The target is a methyltransferase domain-containing protein from Lactobacillales: YSILISKIIEIIKKYEIKTKNNVIDVGTGEGYILNEISKTFLGENEFLGIDIAKEGVKKAAKSYKNINWLVADLADIPVMNGNVDFLINVLSPSNYDEFKRVLDKEGKLIKIIPNSDYFYQFPLFI

The starting binder is a nanobody: QVQLVESGGGLVQPGRSLRLSCAASGYEYVVIIMAWYRQAPGKQRELVASITADGDTNYADSVKGRFTISRDNGKNTVYLQMNSLKPEDTAVYYCNVPILGYWGQGTQVTVSS

A model of the two together, with the target as the first chain:
């Protein structure tokens, strides 16, 4: 995970224009990756982890109290249109219509797709 | 559908107290940062107070020592206890969940002799 986390952080730093960004992780599981990313951006950035799996989200919320956590279905993400600056989706199902809806016009999708060998190949959706 | 419902606003004399509440609904499970903002006529909306899921608080300098934000564990409800109210606290007070982008309709607080 450390190489993957470092790449996500690098992409966020490259495209970060605002001092205060809304960063969501769709398919956050137990929240480890999002929590590690959040440590680099201590300050005014806001972080939200979303997963349909209630028990994983509960564990994340007990473990990482400085981050927002939410149980939700990808079919109806309970986030207003255009409110997201960075959407992270790591090795989990996607709903690109919902992703486009919640992303700001200048927002970035960081989608991690498995390669046959490694996680080092990241499509960046702009 | 996410909904935020504010209550507790009103007309009070200077030096008195009000308690605002905000109930969030439309989620199955949520642990989120919630905030109170206010907007006086002709002014920009400003942050008043925020509270994290674990109870860490942040306040605007203009309300420190007079206002207290709190939350009900096990419910998605936050409160703003407003003591020693001043005429400059007159505003519409909004509940907000910043990361989600939802706002309540607001509740009017008027502090007047």
């Amino acid at each position: 995970y450390s190489i993957l986390i470092s790449k996500i952080i690098e992409i966020i730093k490259k495209y970060e224009i605002k001092t205060k960004n809304n960063v969501i992780d769709v398919g956050t599981g137990e929240g480890y990756i999002l929590n590690e990313i959040s440590k680099t951006f201590l300050g005014e950035n806001e972080f939200l982890g979303i997963d349909i799996a209630k028990e994983g989200v509960k564990k994340a919320a007990k473990s990482y109290k400085n981050i927002n956590w939410l149980v939700a279905d990808l079919a109806d993400i309970p986030v207003m249109n255009g409110n997201v600056d960075f959407l992270i989706n790591v090795l989990s199902p996607s709903n690109y219509d919902e992703f486009k809806r919640v992303l700001d016009k200048e927002g970035k999708l960081i989608k991690i797709i498995p390669n046959s060998d490694y996680f080092y190949q990241f499509p960046l959706f702009i | 559908q996410v909904q935020l419902v504010e209550s507790g606003g009103g007309l009070v004399q200077p030096g008195r107290s009000l308690r605002l509440s905000c109930a969030a609904s439309g989620y199955e499970y949520v642990v989120i940062i919630m905030a109170w903002y206010r907007q006086a006529p002709g002014k920009q909306r400003e942050l008043v107070a925020s509270i994290t899921a674990d109870g860490d608080t942040n306040y605007a300098d203009s309300v420190k020592g007079r206002f207290t934000i709190s939350r009900d564990n096990g419910k998605n409800t936050v409160y703003l206890q407003m003591n020693s109210l001043k005429p400059e606290d007159t505003a519409v007070y909004y509940c907000n969940v910043p990361i989600l982008g939802y706002w309540g309709q607001g509740t009017q607080v008027t502090v007047s002799s």

The site centers on the target strand from Ile67 to Val71, bordered by a helix carrying Val57, Lys58 and Ala61, a strand carrying Glu46 and Leu48, and a loop containing Pro78 through Asn83. The binder's CDR1 follows the central strand, while CDR3 reaches Leu48 and the loop. Numbering is sequential along each chain, without an antibody scheme. All structures and outcomes are computed rather than measured, with each effect judged by comparing predicted interfaces. Each variant is compared with its parent sequence, the best design up to that point.

What happens with Ile32 to Pro and Gly101 to Glu? The calculation strongly disfavors the pair. Ile32 originally rests on target Asn68 and Gly101 grazes target Met80 and Asn83, but the variant cannot be placed reliably. Proline may distort CDR1, or glutamate may crowd the target loop.

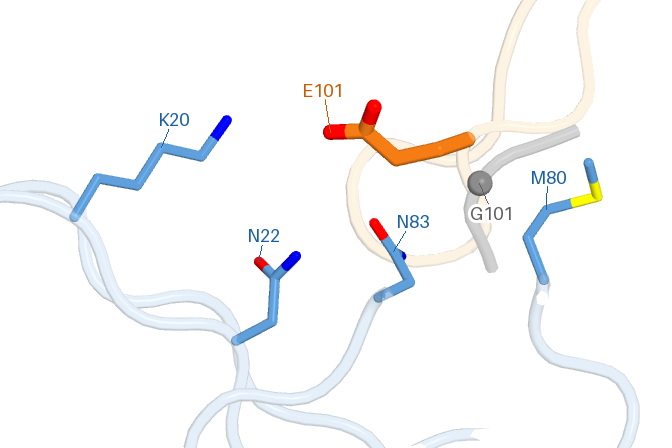
Gly101 to Glu, with the old residue gray, the new one orange, and target Lys20, Asn22, Met80 and Asn83 blue. In every panel, a dashed line is a polar contact in that particular model; some don't hold up in repeat predictions, and the text doesn't count them.

How about Tyr29 to Phe, Val31 to Gly, Pro98 to Leu and Tyr102 to Ile? This variant comes out behind in the prediction. Position 29 loses the target helix and a backbone hydrogen bond to target Val71, Gly31 gives up target Ala61, and Ile102 keeps only target Met80. New contacts, including a salt bridge from binder Glu28 to target Lys54, apparently fail to compensate.

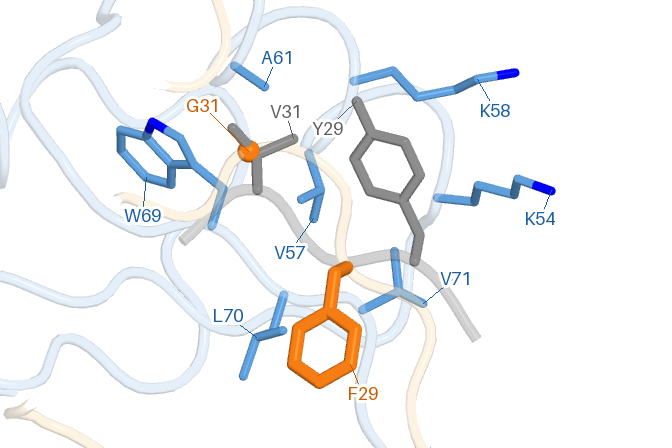
Tyr29 to Phe and Val31 to Gly beside target Val57, Lys58, Ala61 and Val71.

What do Glu28 to Asp and Ile33 to Thr do? They are expected to help, and both enter the parent sequence. Glu28 hardly reaches target Val71, whereas Asp28 lies against it and forms a backbone hydrogen bond. Thr33 keeps the backbone bond to target Asn68 and adds another hydrogen bond, as suits a hydroxyl beside an amide. Either mutation could account for the gain.

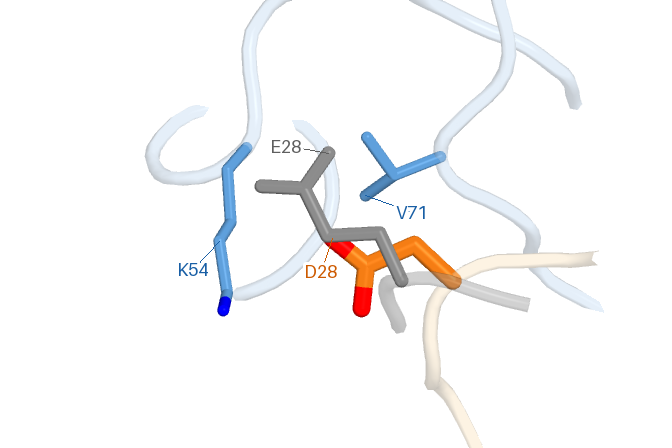
Glu28 to Asp near target Lys54 and Val71.

What follows from Tyr29 to Asp, Ile99 to Ser, Leu100 to Ile and Gly101 to Tyr? The prediction puts this variant far behind, with no dependable placement. In the parent sequence, Tyr29 touches target Lys58, Leu100 touches target Leu70, and Ile99 nestles among target Asn22, Glu46, Leu48 and Asn68. Small, polar serine probably fills that space poorly, though the other mutations may contribute.

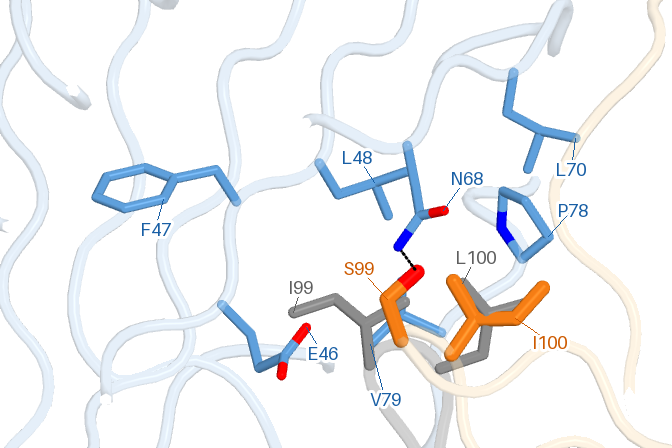
Ile99 to Ser and Leu100 to Ile among target Glu46, Leu48, Asn68 and Leu70.

And the hydrophobic exchanges Ile99 to Val and Leu100 to Phe? They are expected to hurt badly. Phe100 adds target Leu48, but Val99 no longer reaches target Asn68, and binder Asp28 and Pro98 lose backbone bonds to target Val71 and Asn83, respectively. Shape seems to matter here as well as hydrophobicity.

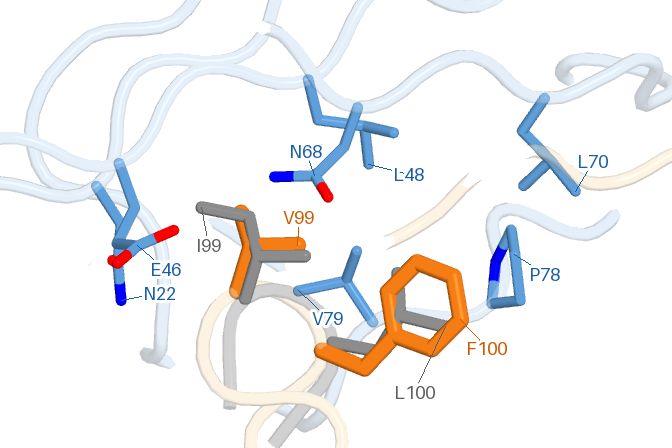
Ile99 to Val and Leu100 to Phe with target Leu48, Asn68 and Leu70.

How do Tyr29 to Arg and Tyr102 to Asn fare? The calculation disfavors them. Arg29 loses the contact with target Lys58, perhaps through charge repulsion. Where the Tyr102 ring spans target Pro78, Val79 and Met80, the smaller asparagine meets only Met80.

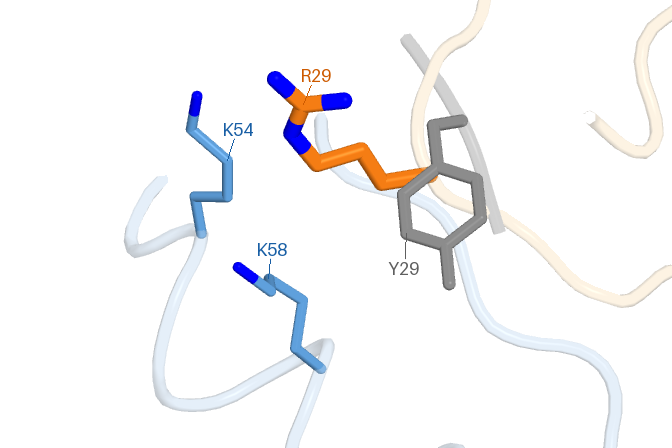
Tyr29 to Arg near target Lys54 and Lys58.

What about Thr33 to Arg with Tyr102 to Pro? The prediction is essentially unchanged, and the parent sequence stays. Arg33 trades a hydrogen bond to target Asn68 for a salt bridge to target Glu46, while Pro102 surrenders target Pro78 and Val79. Gains and losses may cancel.

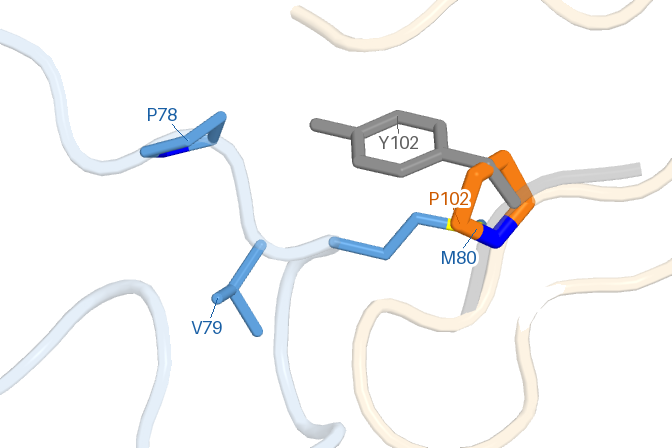
Tyr102 to Pro beside target Pro78, Val79 and Met80.

Where do Val31 to Tyr and Ile32 to Ser lead? This variant comes out ahead in the prediction and becomes the parent sequence. Val31 makes only glancing contact by this stage, but Tyr31 lies against target Val57, Lys58, Ala61 and Trp69, with a backbone bond to Trp69. Its ring plausibly fills the space between helix and strand. Ser32 exchanges contact with target Leu70 for a hydrogen bond to the Trp69 backbone, and binder Asp54 gains a salt bridge to target Lys65.

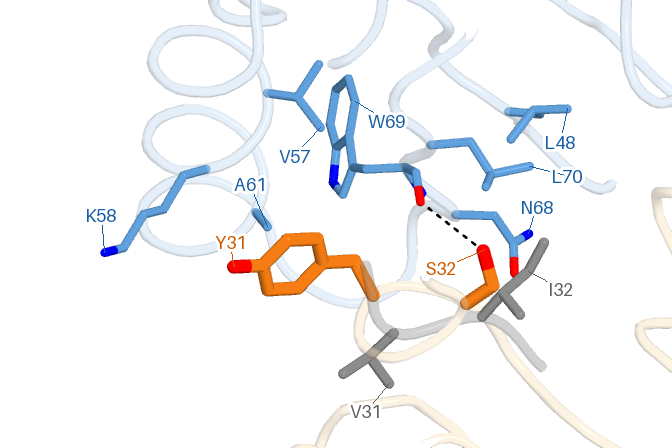
Val31 to Tyr and Ile32 to Ser with target Val57, Lys58, Ala61, Asn68 and Trp69.

What is the effect of Tyr27 to Phe and Thr52 to Val? Together they are heavily disfavored by the calculation. Phe27 retains target Leu70 and Pro78 but loses Ala72, and Val52 merely brushes target Lys65. Each mutation removes a hydroxyl, yet these small contact changes do not explain so large a drop.

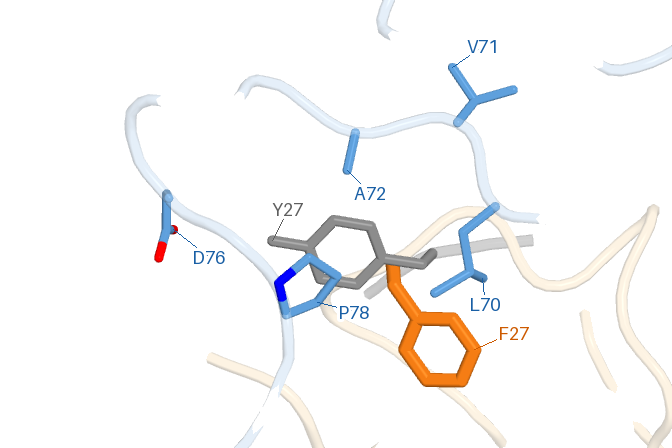
Tyr27 to Phe beside target Leu70, Ala72, Asp76 and Pro78.

What comes of Asp28 to Glu, Tyr31 to Phe, Ser32 to Ile and Asp54 to Gly? The set is expected to hurt. Phe31 loses target Val57 and Lys58, Ile32 lacks serine's bond to target Trp69, and Gly54 replaces the salt bridge to target Lys65 with a backbone bond. The cost may be spread across several positions.

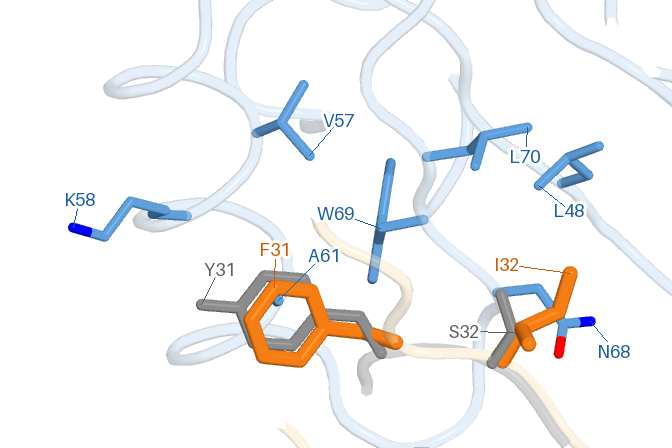
Tyr31 to Phe and Ser32 to Ile near target Ala61, Asn68 and Trp69.

How does a variant with Tyr27 to Trp, Ile99 to Ser, Gly101 to Leu and Tyr102 to Val compare? It falls far behind in the prediction, and no trustworthy complex emerges. Shrinking Ile99 and Tyr102 probably strips CDR3 of its hold around target Leu48 and Pro78, while the two larger residues may add crowding.

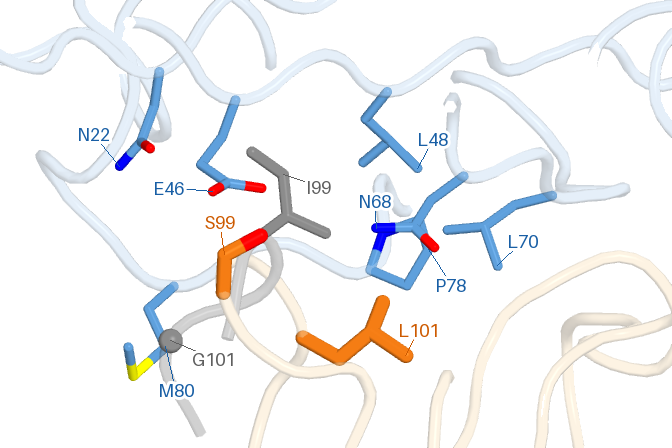
Ile99 to Ser and Gly101 to Leu among target Asn22, Glu46, Leu48 and Met80.

What if the mutations are Tyr27 to Leu and Thr33 to Pro? The calculation disfavors them by a wide margin. Leu27, like phenylalanine there, loses target Ala72. Pro33 touches target Asn68 but forfeits the backbone hydrogen bond, consistent with proline having no amide hydrogen to donate.

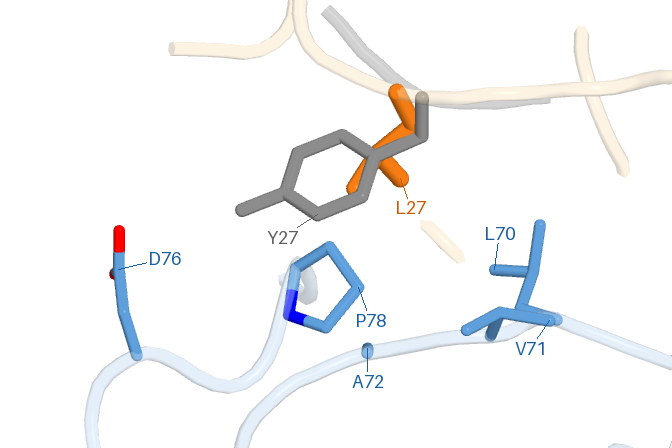
Tyr27 to Leu with target Leu70, Ala72 and Pro78.

And Tyr31 to Phe alongside Tyr102 to Gly? These are expected to hurt greatly. Phe31 still makes broad contact with the target helix, although its backbone bond to target Trp69 disappears. Gly102 loses tyrosine's packing on the target loop and its hydrogen bond to the Val79 backbone, and may also loosen CDR3.

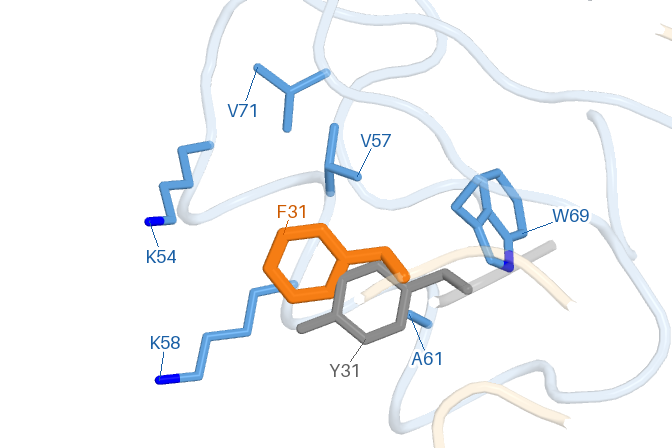
Tyr31 to Phe among target Val57, Lys58, Ala61 and Trp69.

What results from Tyr27 to Gly, Asp28 to Arg, Ser32 to Gly and Gly101 to Tyr? This variant trails far behind in the prediction, and its binding position is uncertain. The glycines remove the ring that covers target Leu70, Ala72 and Pro78 and the hydroxyl that bonds to target Trp69. Bulk at binder position 101 is another possible cause.

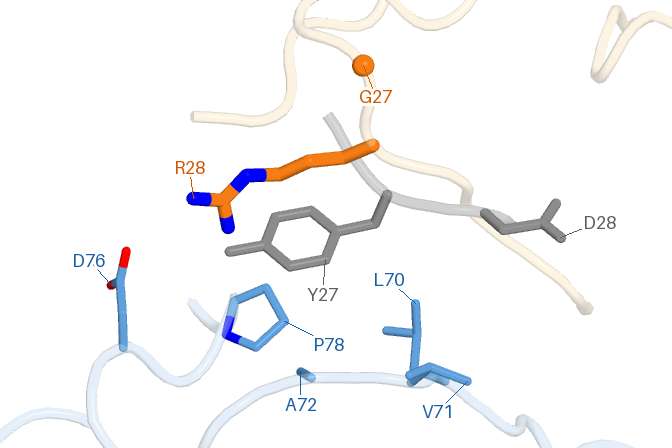
Tyr27 to Gly and Asp28 to Arg, laid onto the parent sequence's pose, near target Leu70, Val71 and Pro78.

How do Val30 to Gly, Ser32 to Leu, Thr52 to Asn and Asp54 to Gly play out? The calculation favors them, and all four join the parent sequence. Leu32 gives up the bond to target Trp69 but adds hydrophobic contact with target Leu70. Asn52 hydrogen-bonds to target Asn66, where threonine has no lasting partner. These gains may outweigh the lost salt bridge between binder Asp54 and target Lys65. Position 30 makes no stable contact before or after.

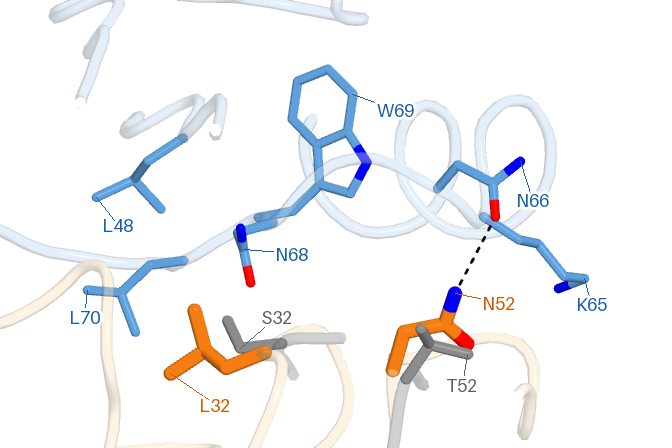
Ser32 to Leu and Thr52 to Asn with target Asn66, Asn68 and Leu70.

What do Tyr31 to Phe and Ala53 to Gln bring? They come out about level in the prediction and are not kept. Phe31 preserves tyrosine's contacts, suggesting that the hydroxyl is dispensable here. Ala53 only skims target Lys65, whereas Gln53 rests on target Ala61 and Lys65 and bonds to the backbones of target Tyr64 and Ile67. The contacts do not explain why no gain follows.

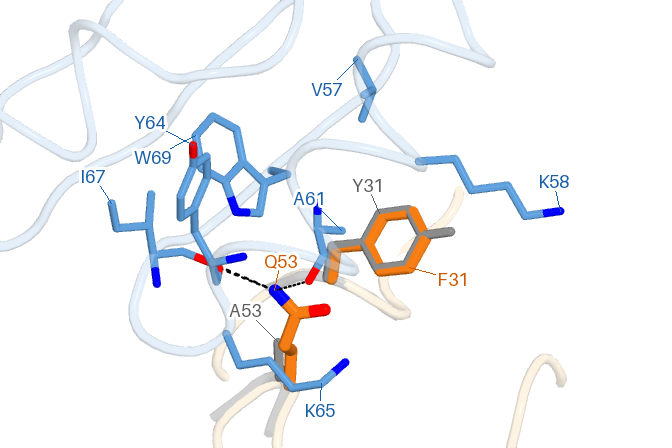
Tyr31 to Phe and Ala53 to Gln near target Ala61, Tyr64, Lys65, Ile67 and Trp69.

The best design overall is this one: QVQLVESGGGLVQPGRSLRLSCAASGYDYGYLTMAWYRQAPGKQRELVASINAGGDTNYADSVKGRFTISRDNGKNTVYLQMNSLKPEDTAVYYCNVPILGYWGQGTQVTVSS

It differs from the start by Asp28, Gly30, Tyr31, Leu32, Thr33, Asn52 and Gly54, and comes out far ahead of it in the prediction, with a confidently modelled interface.

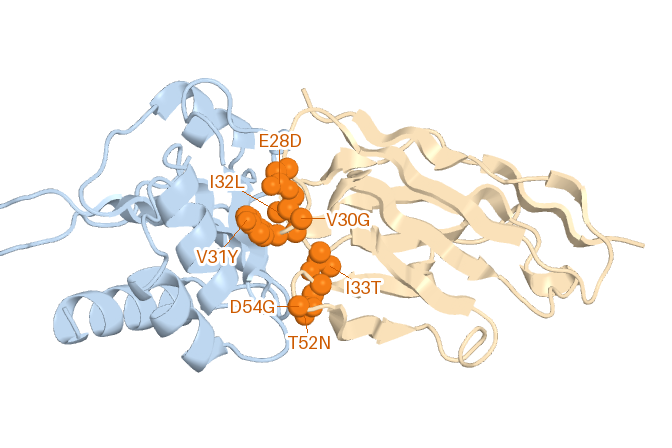
The final complex, with the target pale blue, the binder pale orange and side chains that differ from the start as orange spheres.

Against this target, the predictions favor a CDR1 whose backbone at positions 31 and 33 bonds to target Trp69 and Asn68. Around those bonds they favor Tyr27 over target Leu70 and Pro78, an aromatic ring at 31 against the helix, Leu32 and Thr33 along the strand, and polar Asn52 facing target Asn66. In CDR3 they favor Ile99 beside target Leu48, Leu100 with its backbone bond to target Met80, glycine at 101, and Tyr102 across the target loop.

Variants that replace Tyr27, shrink Ile99, enlarge Gly101 or put proline at 32 or 33 all fall far behind, and those that replace Tyr102 at best draw level. Since every variant combines mutations, these preferences are inferred from patterns rather than isolated effects.